# Mutational analysis of a minibinder against a NERD domain-containing protein

The target is a NERD domain-containing protein, represented here by a sequence that may cover only one domain.

Target sequence: MEDPGEHLVGQYLKEIKNCDFVEFNLQTKKVQGEIDVVGINSSDKIVYICEVATHLGGLQYVKNNQPDNVGRFIKKFEKDINYANNNFINFKKVFMLWTPIIIKPKKETKHNQWRDLENIEKHFKKKYNIQLEIIYNEGYYECINQLRTVAKNTTYAMTSPIMRFLQIEEKLKKITKNRNQIPPSVMQI

The starting design is a helical minibinder of 66 residues: MTPEQRRGIEALESLRIPVILVQYSKRSGEDAAVRVMATVLAKMVPGLSDEDAAAFLAKFRERLRQ

Predicted structure:
Amino acid sequence: MEDPGEHLVGQYLKEIKNCDFVEFNLQTKKVQGEIDVVGINSSDKIVYICEVATHLGGLQYVKNNQPDNVGRFIKKFEKDINYANNNFINFKKVFMLWTPIIIKPKKETKHNQWRDLENIEKHFKKKYNIQLEIIYNEGYYECINQLRTVAKNTTYAMTSPIMRFLQIEEKLKKITKNRNQIPPSVMQI
Amino acid sequence: MTPEQRRGIEALESLRIPVILVQYSKRSGEDAAVRVMATVLAKMVPGLSDEDAAAFLAKFRERLRQ
Repeated sequence: MEDPGEHLVGQYLKEIKNCDFVEFNLQTKKVQGEIDVVGINSSDKIVYICEVATHLGGLQYVKNNQPDNVGRFIKKFEKDINYANNNFINFKKVFMLWTPIIIKPKKETKHNQWRDLENIEKHFKKKYNIQLEIIYNEGYYECINQLRTVAKNTTYAMTSPIMRFLQIEEKLKKITKNRNQIPPSVMQI
Repeated sequence: MTPEQRRGIEALESLRIPVILVQYSKRSGEDAAVRVMATVLAKMVPGLSDEDAAAFLAKFRERLRQ
């Protein structure tokens, strides 16, 4: 069962990355591992493999009372890399971490989400020569804005709950703007 | 069917796309999964005759029912 954050990522892969289909919580056959969202663009032979952590307080994973953001996502993406290399031969493989909010600490601390993202990114670049795409903060907001543009420009009723909500929101913005520009005596009594 | 098309079908079947579509069909339905597979087949094995495509998709639909 996908949560709203996973559903948003799925819609981004379909609408913006032109995936033919997306699947959620994909079993990898290795123990109890799952991939949160997978999107496949068969024309370009690209597979998008996404891990999704939707927390408004940012990444706060711990293990044995110690920060574990780095360890957690290294483990998740190493499983994903093994799966993709074994199952998507000759596909370009794009690995993405979707995490809407990353809080930059006011000063150097042991618990540092910002530095954790840098360390995760550096790990995959150094060990696997993979540029992990991390979607957060302004980048996450821009992805939402891309979906808003799709919703605004789509004339048929979209079936995705998230996309339909965005269509309604964009319509209401237009109606509210036009109503404020029309004198009240013209609109209705 | 050309040797190139046969290799394309073998390549598609060696990928996990058919297996992922089995899971997808449980959520989205059999017809939706077959339509997606038809799209993937056309894009990965271009130029397949209607007869050869239909045979592949019929075989895939039987797999969904197992």

The binding site spreads across several target strands and the neighboring loops and helical residues. It includes the hydrophobic side chains of Phe21, Leu26, Ile40, Phe88 and Phe91, along with polar and charged ones such as Asp20, Glu23, Lys29, Ser42, Lys45 and Asn87. The binder faces this surface mainly with its second and third helices.

All structures and outcomes described here come from computational prediction of the interface, and none is measured. Each variant is made from the best design so far and compared with it.

## The helices facing target Asp20, Phe21 and Lys29

The first variant, Tyr24→Phe, removes the hydroxyl from a residue on binder helix 2 that lies against target Phe21. Predicted binding is reduced, and the binder can no longer be placed reliably on the target. Because the ring is retained, the hydroxyl appears to matter, although the modelled contacts show no hydrogen bond to the target that would explain why.

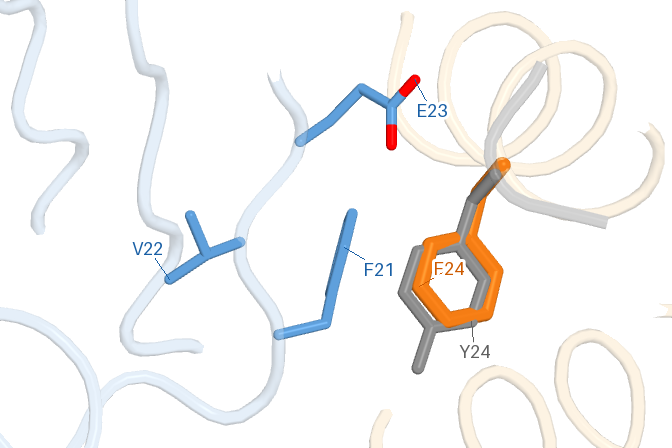
Binder Tyr24→Phe beside target Phe21, Val22 and Glu23, with the old side chain in gray, the new one in orange and target residues in blue. In every panel, a dashed line is a polar contact in that particular model; only those that persist from model to model count as bonds in the text.

On binder helix 3, Thr39→Lys replaces a residue that only grazes target Asp20. Computed binding goes down sharply, and no dependable complex emerges. A lysine near an aspartate might seem attractive, but binder Lys43 already pairs with that carboxylate, and another long, positive side chain may crowd or repel it.

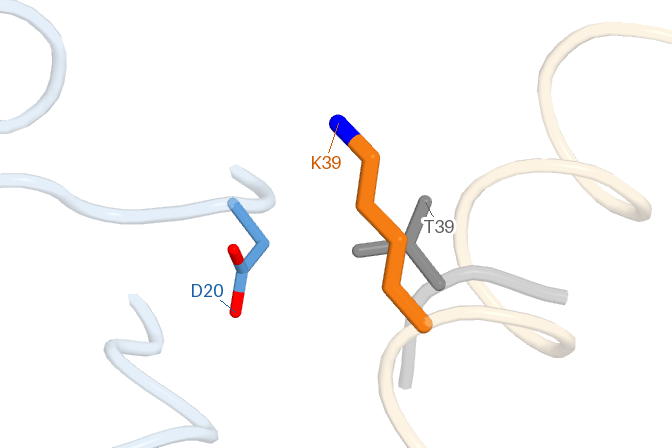
Binder Thr39→Lys next to target Asp20.

Arg16→Gly removes a side chain at the start of binder helix 2 that contacts target Lys29, Tyr83 and Asn87, while its backbone forms a hydrogen bond with that of Asn87. The result is a large predicted gain, and the mutation is carried forward. Glycine keeps the backbone hydrogen bond, and binder Val40 comes into contact with target Asp20. The arginine holds its positive charge close to that of target Lys29, so relief of this repulsion probably outweighs the lost packing.

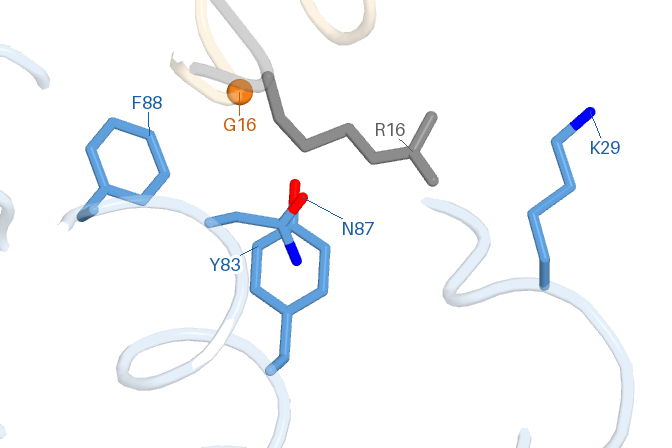
Binder Arg16→Gly with target Lys29, Tyr83, Asn87 and Phe88.

## The surface from target Phe21 to Phe91

The double mutation Ile17→Trp/Val36→Leu enlarges two hydrophobic binder residues. Ile17, on helix 2, sits among target Phe21, Ile40 and Phe88, and Val36, on helix 3, also meets Phe21. The pair is computed to be strongly unfavorable, leaving the binder's position uncertain. Tryptophan may be too bulky for the space that isoleucine fills, but its effect cannot be separated from that of the leucine.

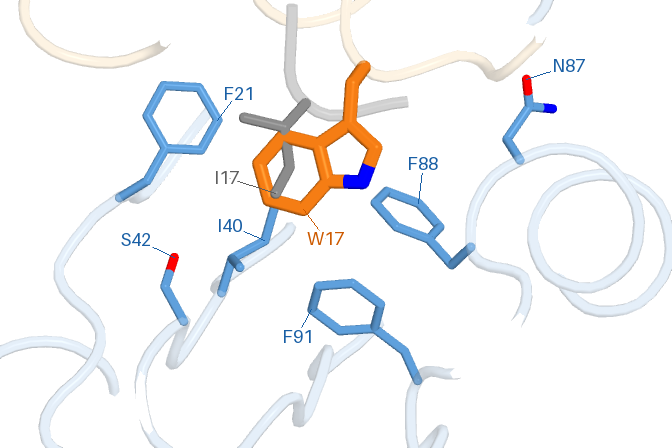
Binder Ile17→Trp among target residues including Phe21, Ile40, Phe88 and Phe91.

Met44→Ala shortens a side chain on binder helix 3 that rests against target Ser42 and Phe91. A large predicted loss follows, with no well-defined binding arrangement. Alanine presumably cannot span the gap that the long, flexible methionine fills.

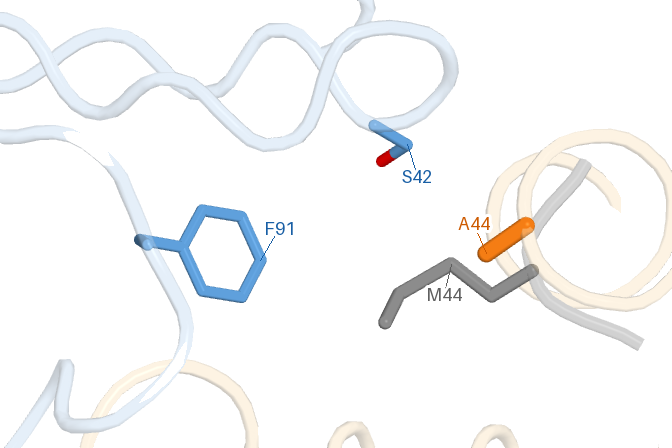
Binder Met44→Ala opposite target Ser42 and Phe91.

Tyr24→Val/Met44→Phe puts an aromatic ring in place of the same methionine and removes binder Tyr24, which in the best design so far touches target Phe21 and Glu23. Predicted binding is greatly reduced, and the complex is again uncertain. Valine has less reach than tyrosine and suits a helix less well, while a rigid phenylalanine may not fit where methionine does. Either mutation, or both, could be responsible.

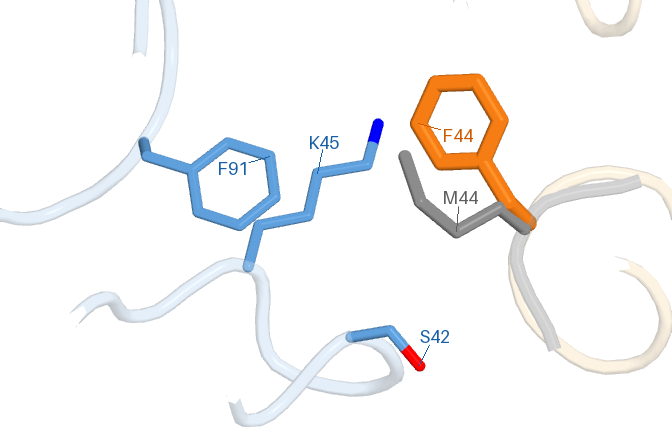
Binder Met44→Phe near target Ser42, Lys45 and Phe91, with the variant superimposed on the earlier design's pose.

With Val36→Phe, a compact binder residue touching target Phe21 becomes a large aromatic one. Computed binding goes down steeply. The new ring contacts both Asp20 and Phe21 of the target, and binder Lys43 gains a hydrogen bond to target Ser43, but binder Val40 loses touch with Asp20. The contacts alone do not explain so large a loss. The ring may crowd the interface or shield the aspartate's charge from water.

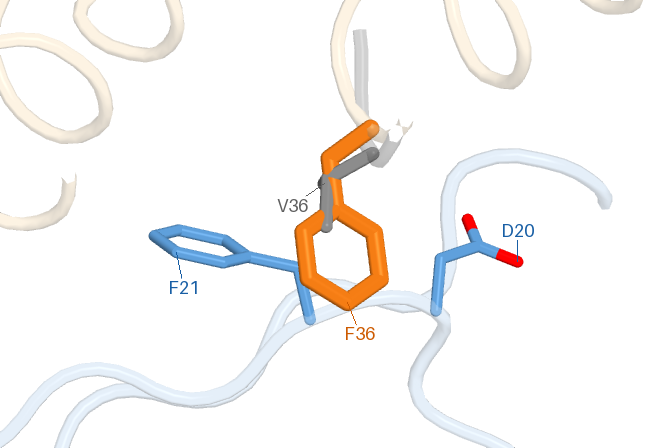
Binder Val36→Phe against target Asp20 and Phe21.

Val40→Ala/Ala54→Ser trims a residue on binder helix 3 that contacts target Asp20 and Ser42, and alters a helix 4 position with no persistent target contact. This variant is computed to be highly unfavorable. Ala40 only brushes target Ser42, and Ser54 stays off the interface. Lost packing at position 40 is a plausible cause, although the serine could also weaken the binder's own fold.

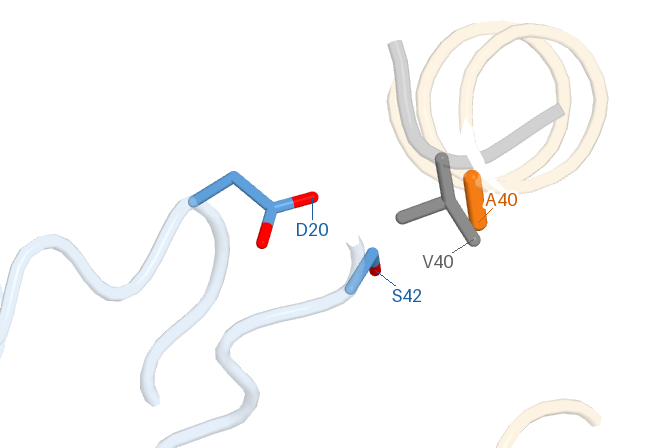
Binder Val40→Ala beside target Asp20 and Ser42.

## Target Lys45, Lys29 and the surface around Phe88

Ala11→Glu introduces a negative charge on binder helix 1, where alanine makes no lasting contact with the target. Predicted binding is improved, and Glu11 joins Gly16 in the best design so far. The glutamate reaches target Lys45 and forms a salt bridge. This pairing at the edge of the site likely accounts for the gain, even though binder Val40 gives up its contact with target Asp20.

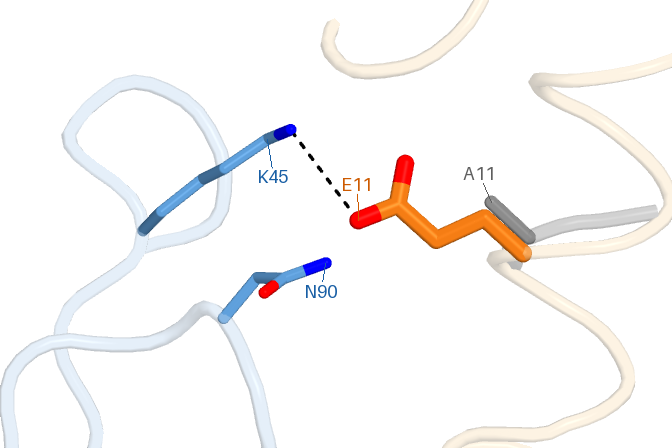
Binder Ala11→Glu with target Lys45 and Asn90.

Both isoleucines of binder helix 2 change in Ile17→Ala/Ile20→Lys. Each contacts target Phe21 and Phe88, with Ile17 also reaching target Ile40, and Ile20 target Glu23 and Leu26. The predicted loss is large, and the binder finds no reliable placement. Alanine probably leaves a cavity, while lysine brings a charge into mostly nonpolar surroundings, but their separate costs are unknown.

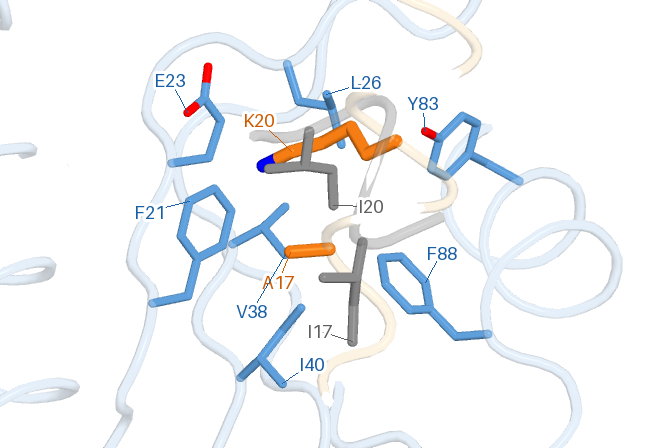
Binder Ile17→Ala/Ile20→Lys amid target residues including Phe21, Glu23, Leu26, Ile40 and Phe88.

Leu15→Thr/Val19→Asp makes two binder positions more polar. Leu15, in the loop before helix 2, lies against target Phe88 and Phe91, whereas Val19, within that helix, has no stable target partner. Computed binding goes up, and both mutations are kept. Thr15 retains the contact with Phe88 alone, Asp19 forms a salt bridge with target Lys29, and binder Lys43 now also touches target Ser42. The charge pair offers a possible reason, but neither mutation is tested alone.

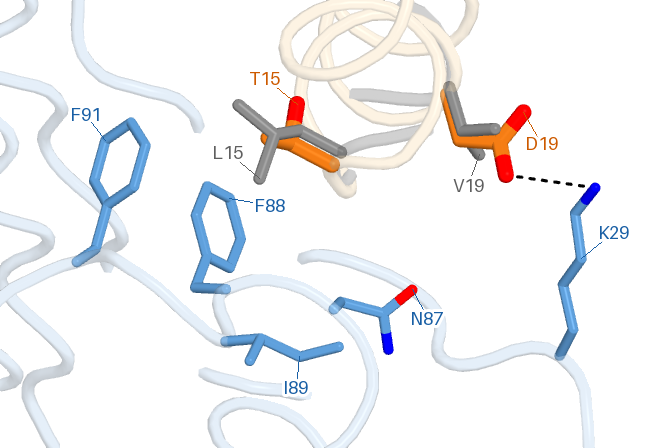
Binder Leu15→Thr/Val19→Asp near target Lys29, Asn87, Phe88, Ile89 and Phe91.

## The neighborhood of target Phe21 and Ser42

Leu21→Tyr replaces an aliphatic residue on binder helix 2 that contacts target Phe21. The mutation is computed to be unfavorable. Tyrosine keeps that contact and binder Tyr24 gains one with target Glu23, but binder Lys43 loses its packing against target Asp20. The larger ring may shift the way the helices sit on the target.

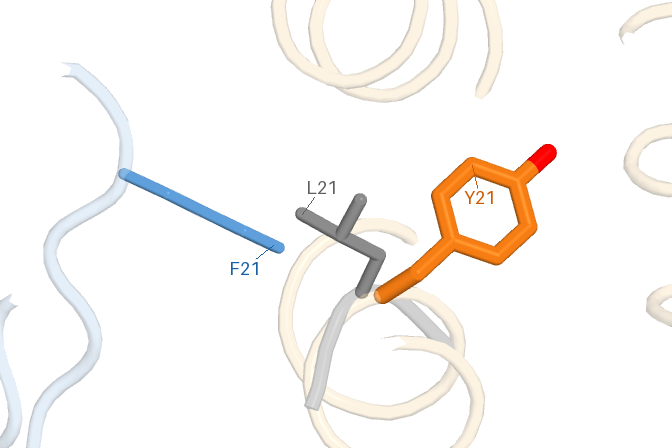
Binder Leu21→Tyr beside target Phe21.

On binder helix 3, Lys43→Ser removes a side chain that forms a salt bridge with target Asp20 and lies along target Ser42 and Ser43. Predicted binding is essentially unchanged, so the lysine stays. The new serine touches both target serines and hydrogen-bonds to Ser42, while binder Val40 regains contact with target Asp20. These interactions may offset the missing salt bridge.

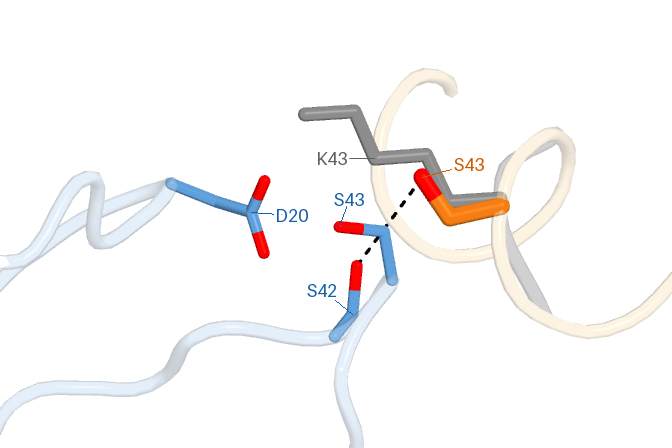
Binder Lys43→Ser with target Asp20, Ser42 and Ser43.

Leu21→Pro/Tyr24→Phe alters two residues of binder helix 2 that both rest on target Phe21. Computed binding goes down markedly, and the model settles on no trustworthy complex. Proline lacks the backbone amide hydrogen needed within a helix and probably distorts this one. Tyr24→Phe is already unfavorable alone in the starting design, so both mutations may contribute.

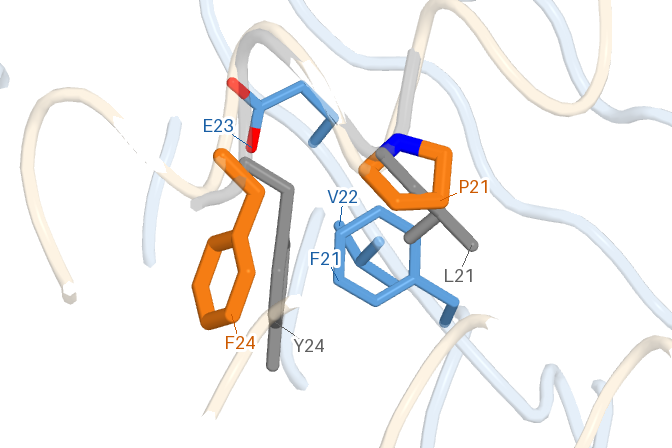
Binder Leu21→Pro/Tyr24→Phe facing target Phe21, Val22 and Glu23.

## The rim near target Asn87 and the binder's periphery

Thr15→Tyr places a large aromatic residue in the binder loop, where threonine touches target Phe88. Computed binding stays about level, and threonine is retained. Tyrosine contacts target Phe88, Asn90 and Phe91 and hydrogen-bonds to Asn90, while binder Lys43 loses contact with target Ser43. Broader contact from this loop seems to bring little net benefit.

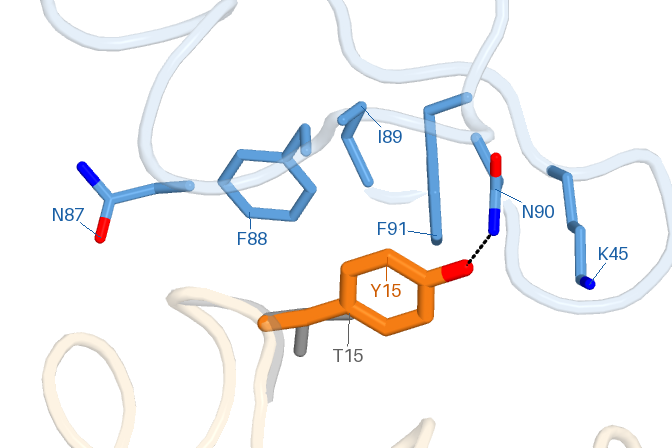
Binder Thr15→Tyr among target residues including Phe88, Asn90 and Phe91.

Ser14→Ala removes a hydroxyl at the end of binder helix 1, where the serine makes only glancing contact with target Asn87. There is no clear predicted gain or loss, and the mutation is not adopted. Alanine makes the same marginal contact, suggesting that the hydroxyl contributes little.

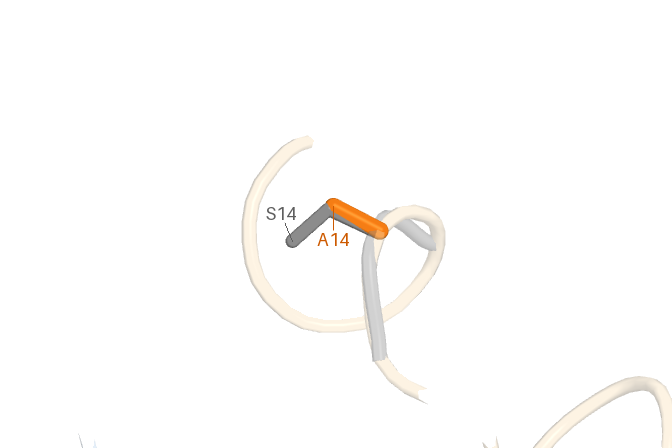
Binder Ser14→Ala, with no target residue near enough to be shown.

Thr15→Asn/Asp19→Ala changes the binder residues that touch target Phe88 and pair with target Lys29, respectively. Predicted binding is about the same, and the best design so far stands. Asn15 only skims target Asn87 and Phe91, and Ala19 has no regular target contact. The salt bridge to Lys29 therefore appears dispensable, at least alongside Asn15. The earlier gain at these positions might instead reflect the removal of leucine or valine, a question the contacts do not settle.

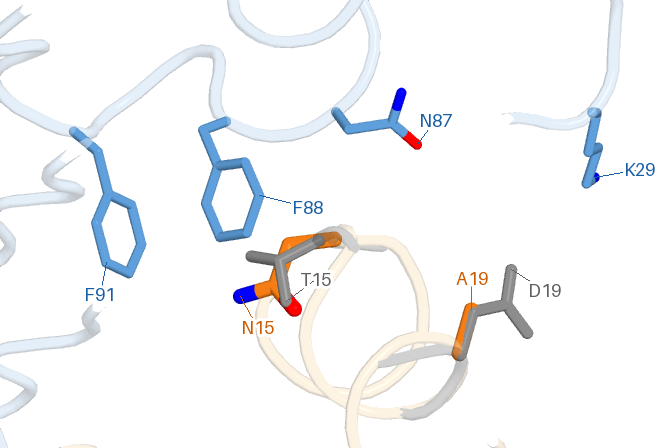
Binder Thr15→Asn/Asp19→Ala with target Lys29, Asn87, Phe88 and Phe91.

Leu64→Met exchanges hydrophobic residues on binder helix 4, at a position without sustained target contact. The mutation is computed to be roughly neutral, and leucine is kept. Methionine does not engage the target either, as might be expected of a conservative change outside the interface.

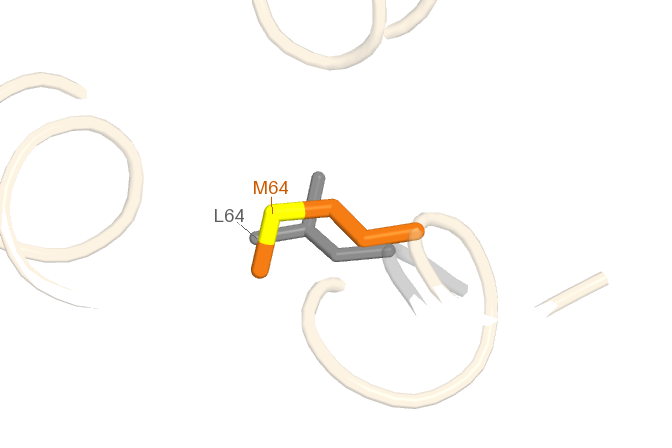
Binder Leu64→Met, with no target residue within drawing distance.

## The interface as a whole

The best design overall carries Ala11→Glu/Leu15→Thr/Arg16→Gly/Val19→Asp. Its predicted binding is greatly improved over the start, and its interface is modelled with confidence.

Final sequence: MTPEQRRGIEELESTGIPDILVQYSKRSGEDAAVRVMATVLAKMVPGLSDEDAAAFLAKFRERLRQ

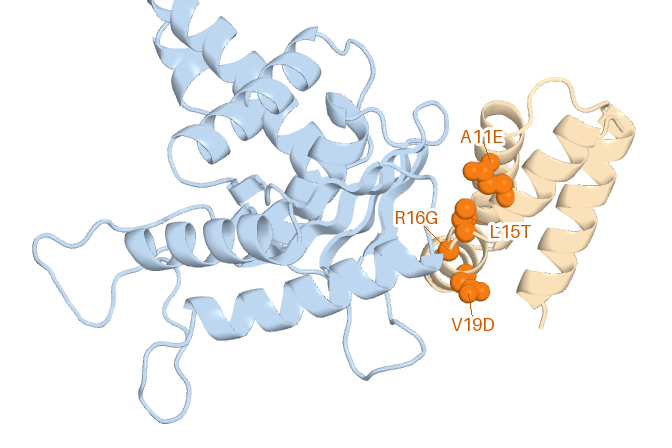
The whole final complex, with the target in pale blue, the binder in pale orange and the side chains that differ from the start as orange spheres.

The predictions favor a closely fitted, largely hydrophobic binder face. Binder Ile17 and Ile20 cover target Phe21 and Phe88, binder Leu21, Tyr24, Val36 and Val40 gather around target Phe21, and binder Met44 reaches target Phe91. Every variant that alters this group is computed to be unfavorable, although several positions are tested only in pairs. The preferred pattern is branched aliphatic residues at 17, 20 and 21, valine at 36 and 40, tyrosine at 24 and methionine at 44. Binder Gln23 and Arg27 add a hydrogen bond and a salt bridge, respectively, to target Glu23, but no variant tests them.

Around this center, the predictions favor an acidic residue at binder position 11, opposite target Lys45, and glycine over arginine at position 16, near target Lys29. Binder positions 14, 15, 19, 43 and 64 tolerate the alternatives tried, even when a salt bridge disappears. The models argue against positive charge at 16 or 39, larger rings at 21 or 36, and truncation at 44. On the evidence of paired mutations, they also disfavor proline within helix 2 and cavities, extra bulk or charge in the hydrophobic center.